Fitting a minibinder to the helices and strand edge of a bacterial transcriptional regulator

The site on this bacterial transcriptional regulator posed a mixed chemical problem. It combined a strand edge, whose backbone offered hydrogen bonds, with helices on which nonpolar side chains lay among charged and polar ones. An 84-residue minibinder had to cover the greasy patches without leaving their polar neighbors buried and unpaired. All structures and outcomes here came from computer prediction, and none was measured at the bench.

The target sequence was: MKAIIEVKRRGSVFNPARKQIAEAGRGRTPDYRLSFESARTLFAELTPARLDLLNTLRGLGPSSVYALAKAAGRNYSNVHTDIARLTELGLVDRNEDDTVEVKFNAVEIRMALEQAA

The starting binder was: GSIEEVSRKEFIEIVEELASEEAAEAIEEILEIFGRSKYVFRFFFDPETKELKIVFASSSSSDFRFRIIMAYGDEEEEEEEEEE

Co-folded model of the target and the binder:
Amino acid sequence: MKAIIEVKRRGSVFNPARKQIAEAGRGRTPDYRLSFESARTLFAELTPARLDLLNTLRGLGPSSVYALAKAAGRNYSNVHTDIARLTELGLVDRNEDDTVEVKFNAVEIRMALEQAA
Amino acid sequence: GSIEEVSRKEFIEIVEELASEEAAEAIEEILEIFGRSKYVFRFFFDPETKELKIVFASSSSSDFRFRIIMAYGDEEEEEEEEEE
């Protein structure tokens, strides 16, 4: 499974529900899809520190935010903020036991060449 | 198509030609920001599909893979592959 993160043209907002329905209809687990209006907006949210955190968490498996912060060598409060935002974006899953995890092993950022904004 | 590895300079020039100077500058800014981390970059171009790819290479043993893909207007392969 991978996270597919797309930059979509203004006025042509993403249509992830239709794509996820088609994948499910074939019996495949859908890839996660997320869209941003521009590359600038995308990388304002998906900073190097946050992408590194996803990589670290993927390597740990389900972990507390405390364990993640220590593994990342980062301040707990900042990691907590980053994880909260990544969870809102759907890139981190929070389990019933309050651990967090990354269920995908690949992030593909896809951008159209027609123009960057 | 036959994807080919290119230099960072060639990659940026191709982005400028196929998209815009603004897109090339945005990509350069991203590469500068990520270049301060432990990641190194490999750049690829497929002249048949016009697909551009950046692979973030790391010495980490994680199974995590990170890449940026830029493609021009041909939806045929990418959207149909989403069904898989």
């Amino acid at each position: 499974m991978k996270a597919i993160i797309e930059v979509k043209r203004r006025g042509s907002v993403f249509n992830p529900a239709r794509k996820q329905i088609a994948e499910a209809g074939r019996g495949r687990t859908p890839d996660y899809r997320l869209s941003f209006e521009s590359a600038r907006t995308l990388f304002a949210e998906l900073t190097p520190a946050r992408l590194d955190l996803l990589n670290t968490l993927r390597g740990l498996g389900p972990s507390s935010v405390y364990a993640l912060a220590k593994a990342a060598g980062r301040n707990y409060s900042n990691v907590h903020t980053d994880i909260a935002r990544l969870t809102e974006l759907g890139l981190v899953d929070r389990n019933e036991d309050d651990t967090v995890e990354v269920k995908f092993n690949a992030v593909e950022i896809r951008m159209a060449l027609e123009q960057a904004a | 198509g036959s994807i080919e590895e290119v230099s960072r300079k060639e990659f940026i020039e191709i982005v400028e030609e196929l998209a815009s100077e603004e897109a090339a500058e945005a990509i350069e800014e991203i590469l500068e920001i990520f270049g301060r981390s432990k990641y190194v970059f490999r750049f690829f171009f497929d002249p048949e599909t016009k697909e551009l790819k950046i692979v973030f290479a790391s010495s980490s043993s994680s199974d995590f893979r990170f890449r940026i893909i830029m493609a021009y207007g041909d939806e045929e392969e990418e959207e149909e592959e989403e069904e898989e």

In the starting complex, the binder's third strand paired with the target backbone from N105 to L113, while its second helix lay against target F43, P48 and L51. Each mutant was made from the running best and compared with it. Mutations always refer to the binder, and target residues are marked as such.

The first mutant combined A23L and D63N. A23, in the second helix, had grazed target A116, and D63, in the loop before the third strand, had formed a salt bridge with target R58. The mutant was more likely to bind, by the model, and became the running best. L23 only brushed target L113, but N63 hydrogen-bonded with target N55 and lay against R58 and G59 of the same helix. A neutral amide, able to donate as well as accept hydrogen bonds, may have suited this spot, although neither mutation was tested alone.

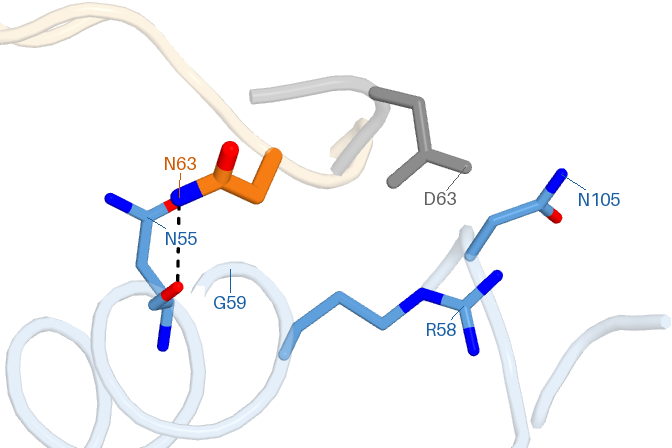
D63N beside target N55, R58, G59 and N105, with the old side chain gray, the new one orange and target residues blue. Here and below, any dashes link polar atoms that lie close in one sampled model; the text follows the consensus of the predictions, so the two can differ.

Next came I68T and E75K. I68, on the third strand, had rested against target F43, I109 and M111, whereas E75, in the third helix, had no lasting contact. The calculation strongly disfavored the pair. The binder shifted, T68 kept only target I109, and K75 found no partner. A smaller, polar threonine probably filled this nonpolar patch poorly.

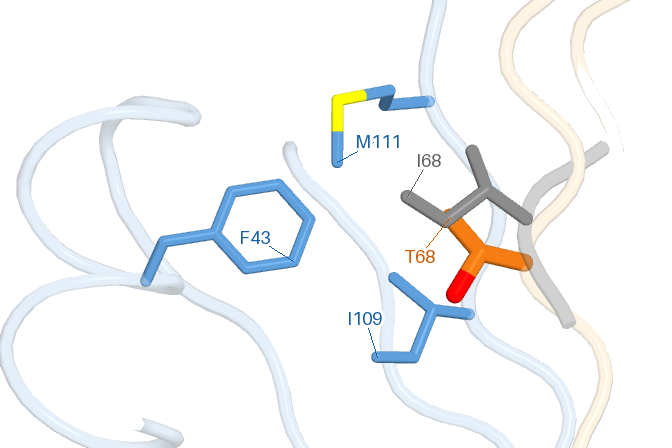
I68T with target F43, I109 and M111.

Y39V and S62T altered a first-strand tyrosine that hydrogen-bonded to target D52 and a loop serine that skimmed target N55. By the model, this mutant was much less likely to bind. It could not be placed reliably, so its contacts were unknown, but valine lacks both the reach and the hydroxyl of tyrosine.

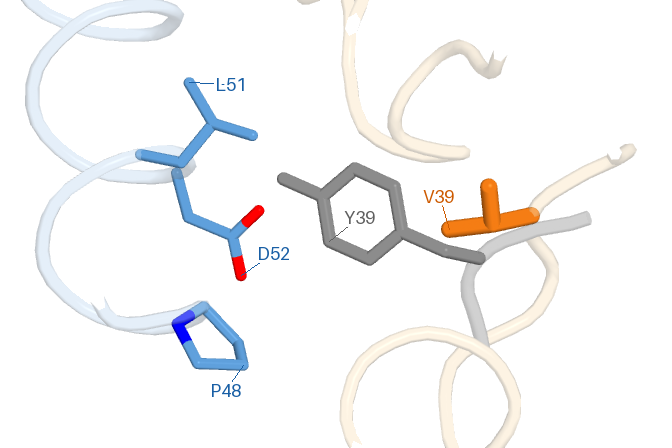
Y39V overlaid on the earlier pose, near target P48, L51 and D52.

Y39G alone removed the same side chain and its hydrogen bond to target D52. It was heavily disfavored by the calculation, again with no dependable placement. This single mutation showed that position 39 mattered, though it did not separate the roles of ring, hydroxyl and glycine's added flexibility.

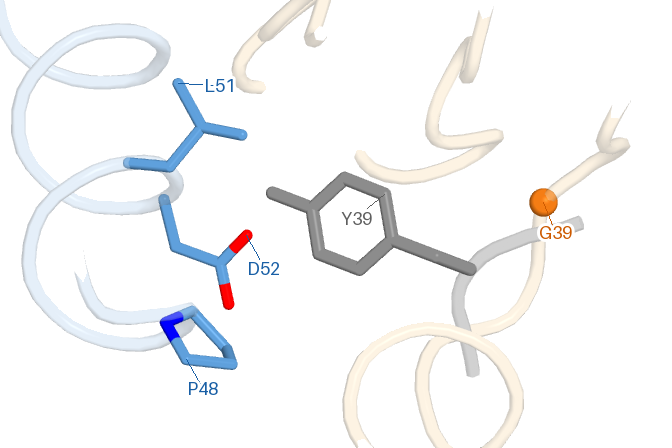
Y39G overlaid on the earlier pose, near target P48, L51 and D52.

Another mutant paired I30K with R65K. I30, in the second helix, had leaned on target F43, and R65, on the third strand, had touched target A106 and made backbone hydrogen bonds to target N105 and V107. Binding became far less likely, by the model. K65 preserved those contacts, and K30 hydrogen-bonded to the backbone of target F43, but binder F34 lost that ring and binder E29 lost its salt bridge to target R40. A charge beside the aromatic patch was the more plausible culprit.

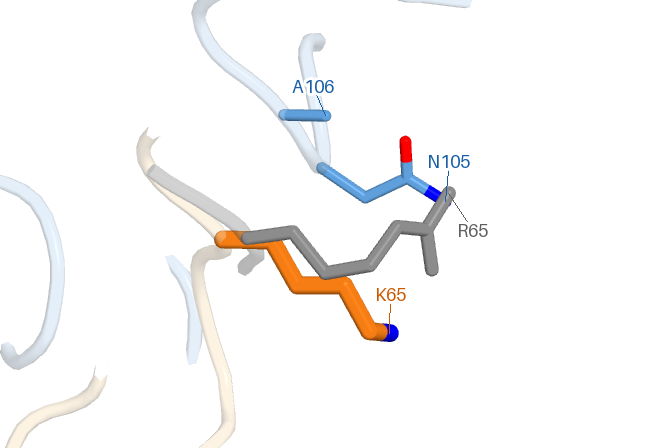
R65K with target N105 and A106.

N63V, F64S, F66I and I69G were introduced together. N63 had bonded to target N55, the two phenylalanines had covered a surface including target L51 and V107, and I69 had touched target E108 while pairing with the target strand. The calculation strongly disfavored the mutant and gave no trustworthy complex. Lost aromatic bulk and a strand-weakening glycine could each have contributed.

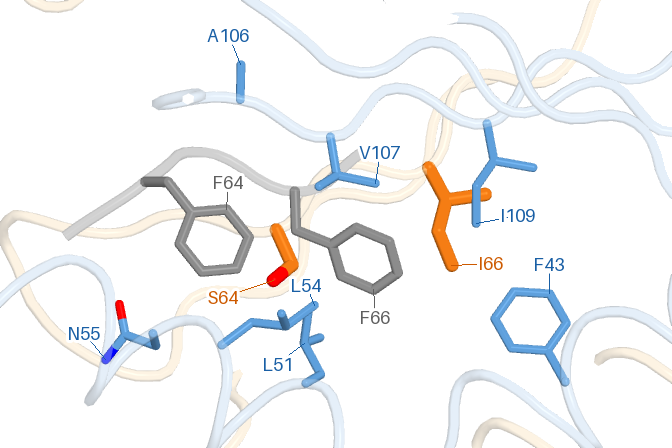
F64S and F66I overlaid on the earlier pose, among target F43, L51, L54, N55, A106, V107 and I109.

The following mutant carried A26T, N63D and A71I. A26, in the second helix, had just reached target R40, N63 had engaged target N55, R58 and G59, and A71 had paired through its backbone with target M111 and L113. It was much less likely to bind, by the model. T26 made no persistent contact, and I71 kept the pairing. D63 lost the hydrogen bonds to target N55 without regaining its salt bridge, which fitted a preference for asparagine but did not prove one.

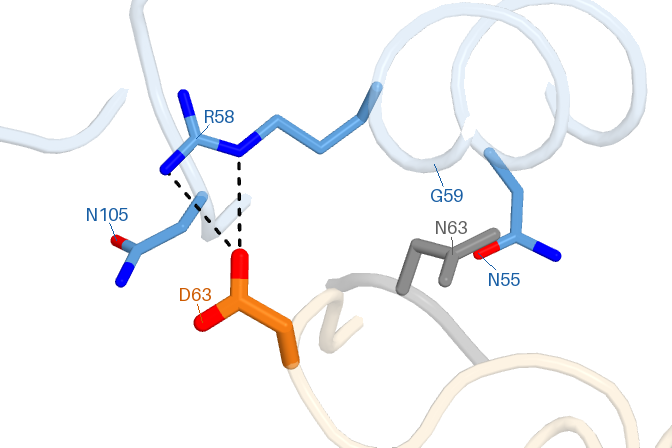
N63D with target N55, R58, G59 and N105.

E76L changed a third-helix glutamate that had no regular partner on the target. The calculation favored it, and it joined the running best. L76 settled against target R110. Arginine has a hydrocarbon stem beneath its charged tip, and leucine probably gained by covering it, extending the interface to the third helix.

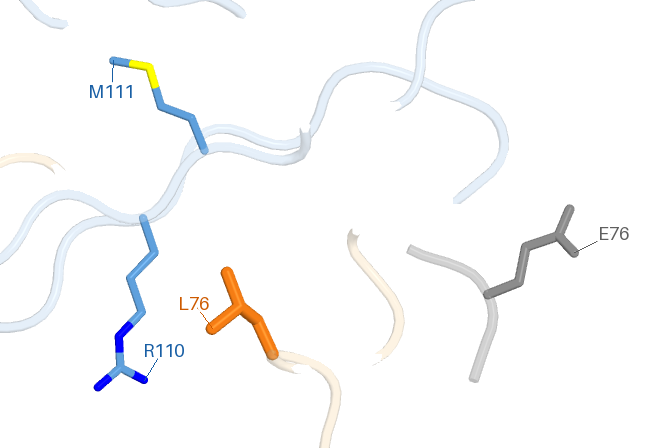
E76L with target R110 and M111, the old binder overlaid on the new pose.

E80D shortened another third-helix glutamate that lacked a lasting contact. The mutant was about as likely to bind, by the model, and was not kept. D80 was also unpartnered, so the change kept the charge and apparently disturbed little.

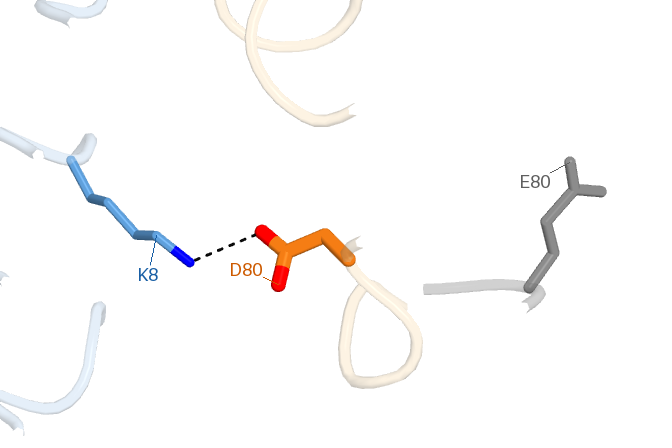
E80D near target K8, the old binder overlaid on the new pose.

A71V was then combined with E81D. A71 had made backbone hydrogen bonds to target M111 and L113, while E81, in the third helix, had stayed clear of the target. The mutant was strongly disfavored by the calculation. V71 retained the pairing and D81 remained free. Binder Y72 lost touch with target E114, but the contacts did not explain so large a drop. Both branched replacements for A71 had now appeared in disfavored mutants, though neither alone.

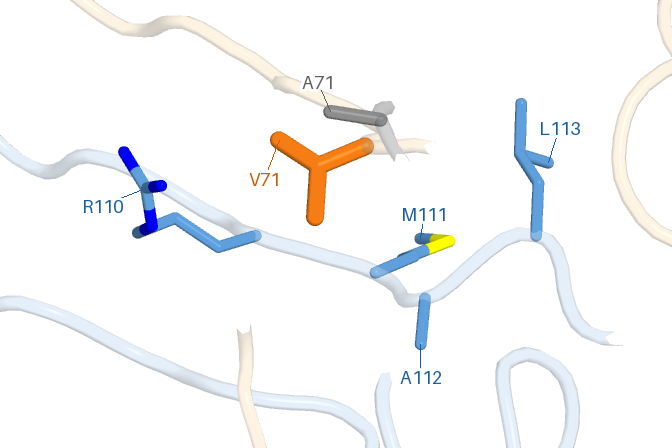
A71V with target R110, M111, A112 and L113.

Y39F, F64Q and D74W followed. Y39 had bonded to target D52, F64 had nestled among target L51, L54, N55, R58, N105 and V107, and D74, in the third helix, had no stable contact. The model made this mutant far less likely to bind. F39 touched target P48 and D52 without the hydrogen bond, W74 grazed target A112, and Q64 disengaged. Contacts along the third strand also thinned, suggesting that a polar side chain at 64 could not hold that end in place.

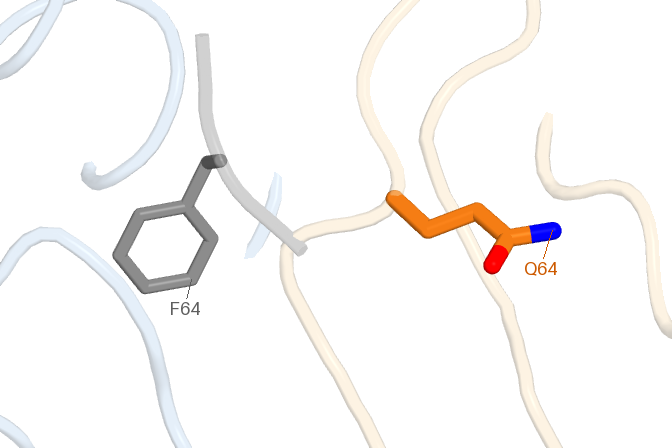
F64Q, the old binder overlaid on the new pose, with no target residue close enough to draw.

The next mutant contained L23K, F34V, F66Y and I69S. L23 had brushed the target near L113, F34 in the second helix had covered target F43, T47, P48 and L51, F66 had met target F43, L51, V107 and I109, and I69 had lain on target E108. The calculation disfavored it heavily and found no reliable arrangement. Shrinking F34 and adding a hydroxyl at 66 may both have spoiled the nonpolar center, but the effects could not be separated.

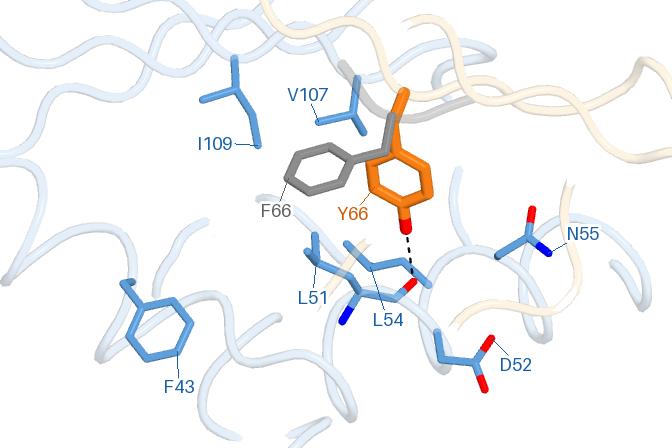
F66Y among target F43, L51, D52, L54, N55, V107 and I109.

Y39W, F64L and M70I were tried as a set. Y39 had hydrogen-bonded to target D52, F64 had sat between the target's L54 helix and V107 strand, and M70, on the third strand, had touched target M111 and L113. The mutant was more likely to bind, by the model, and all three mutations were carried forward. W39 spread across target P48, L51 and D52, while binder S58 now supplied a hydrogen bond to that aspartate. L64 kept target L54, N55 and R58 and reached target V102 and F104, and I70 retained methionine's partners. The results suggested that a large ring suited position 39 and that 64 could be nonpolar without being aromatic.

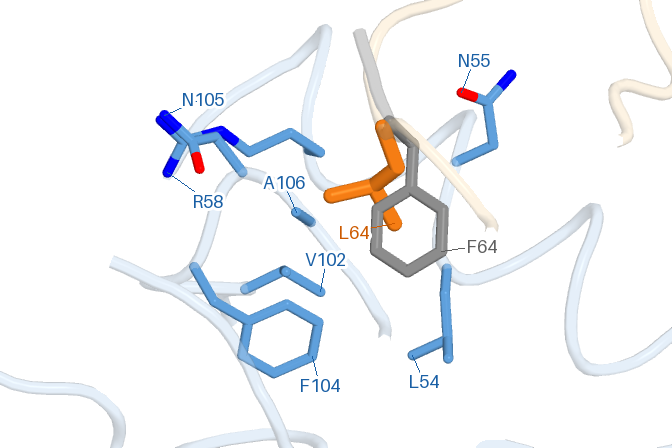
F64L among target L54, N55, R58, V102, F104, N105 and A106.

S59R, N63H and L64K all fell in the loop before the third strand. S59 had been free of the target, N63 had bonded to target N55, and L64 had lain against target L54, R58 and F104. This combination was strongly disfavored by the calculation, which could not settle on a complex. Added positive charge near target R58, especially in leucine's nonpolar niche, was a likely cause.

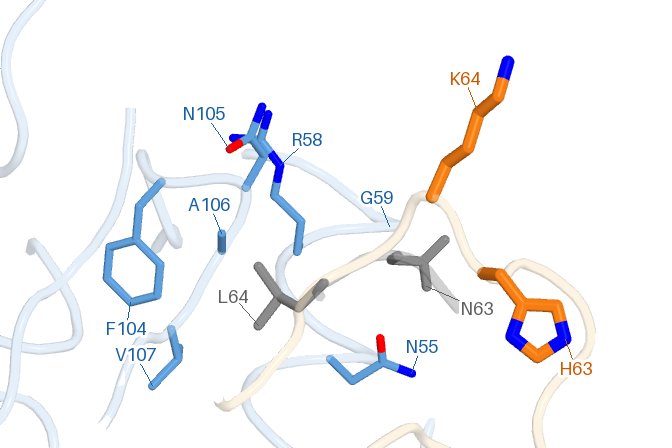
L64K and N63H overlaid on the earlier pose, near target N55, R58, G59 and F104 through V107.

W39T and K50L replaced the tryptophan covering target P48, L51 and D52 and a second-strand lysine that skimmed target L113. By the model, the mutant was much less likely to bind. L50 made the same faint contact, whereas T39 no longer held the target. As with valine and glycine, the side chain at 39 was probably too small.

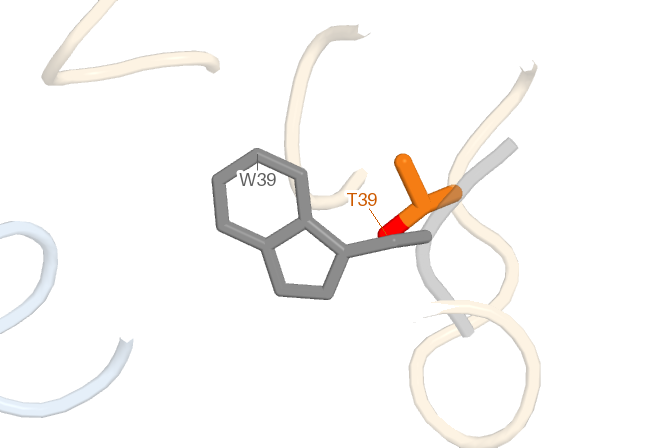
W39T, the old binder overlaid on the new pose, with no target residue close enough to draw.

I27L and L52R came next. I27, in the second helix, had pressed against target M111, and L52, on the second strand, had lightly touched target L113. The calculation strongly disfavored the mutant. The binder moved, L27 only grazed target F43 and M111, R52 had no partner, and binder E29 lost its salt bridge to target R40. Either the altered branching or the new charge might have unseated the helix.

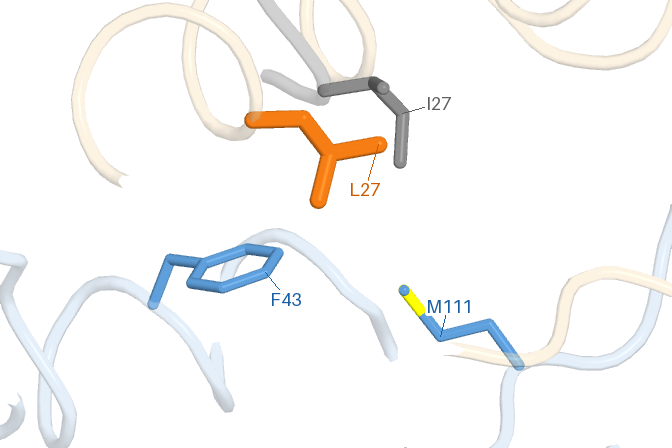
I27L with target F43 and M111, the old binder overlaid on the new pose.

A26D and S59H changed an alanine resting on target R40 and a loop serine with no lasting contact. The calculation neither favored nor disfavored the pair, and the running best stood. D26 formed a salt bridge with target R40, and H59 stayed free. Binder A19 and I27 lost their contacts with target L113 and M111, perhaps offsetting an ion pair that also had to compete with water.

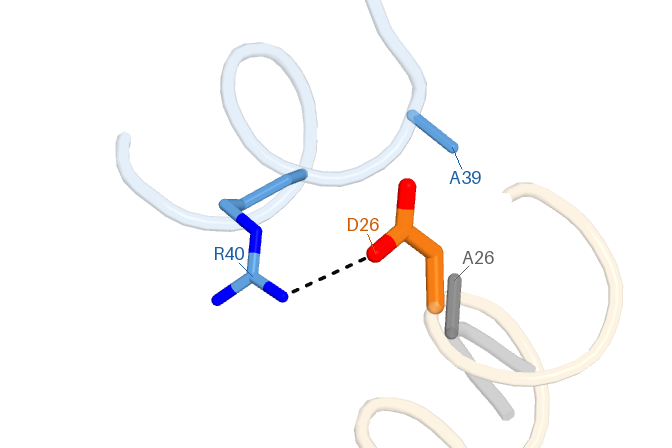
A26D with target A39 and R40.

A26V, I30A, S61G and Y72D made up a further mutant. A26 had touched target R40, and I30 target A39 and F43. In the loops, S61 had bonded through its backbone to target N55, and Y72 had lain on target L113. The mutant was favored by the calculation and became the running best. V26 reached target A39, R40 and F43, while A30 still touched target F43. G61 kept the backbone bond, binder S60 gained hydrogen bonds to target D52 and N55, and D72 had only a faint contact with target L113. Moving bulk one helical turn, from 30 to 26, may have improved the fit, and glycine may have eased the loop, but no mutation could be credited alone.

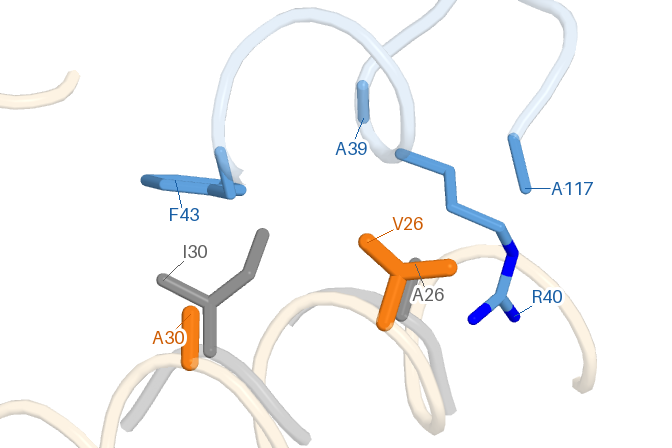
A26V and I30A with target A39, R40, F43 and A117.

That mutant was the overall best, and it was far more likely to bind than the starting design, by the model. It carried A23L, A26V, I30A, Y39W, S61G, D63N, F64L, M70I, Y72D and E76L. In its confidently predicted interface, binder E80 and E83 also formed salt bridges with target R110.

Its sequence was: GSIEEVSRKEFIEIVEELASEELAEVIEEALEIFGRSKWVFRFFFDPETKELKIVFASSSGSNLRFRIIIADGDELEEEEEEEE

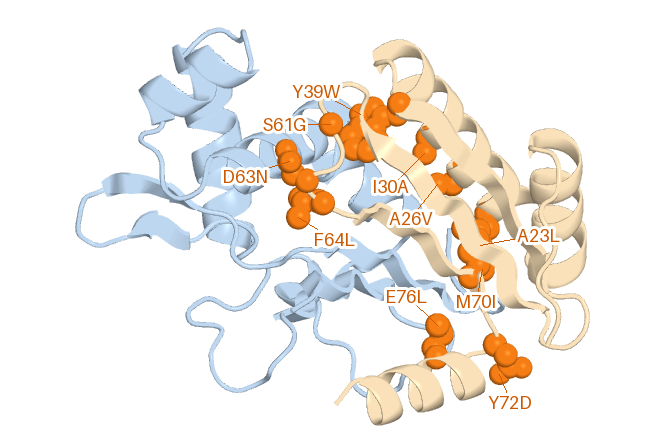
The whole final complex, with the target pale blue, the binder pale orange and the side chains that differ from the start as orange spheres.

For this target, the predictions favored a binder strand, positions 65 to 71, paired with the target backbone from N105 to L113 and supported by nonpolar side chains. Binder F34, F66, I68 and I70 covered target F43, P48, L51, V107, I109 and M111, with help from I27 and a modest nonpolar pair at 26 and 30. The favored designs had tyrosine or tryptophan at 39 beside target D52, leucine or phenylalanine at 64, asparagine at 63 facing target N55, and leucine at 76 against target R110. Only the loss of Y39 and the gain of L76 were isolated by single mutations, so the other preferences were less certain. The predictions argued against small residues at 39, polar ones at 64 or 68, lysine at 30 and, more tentatively, branched residues at 71, and they showed no clear gain from an extra salt bridge to target R40.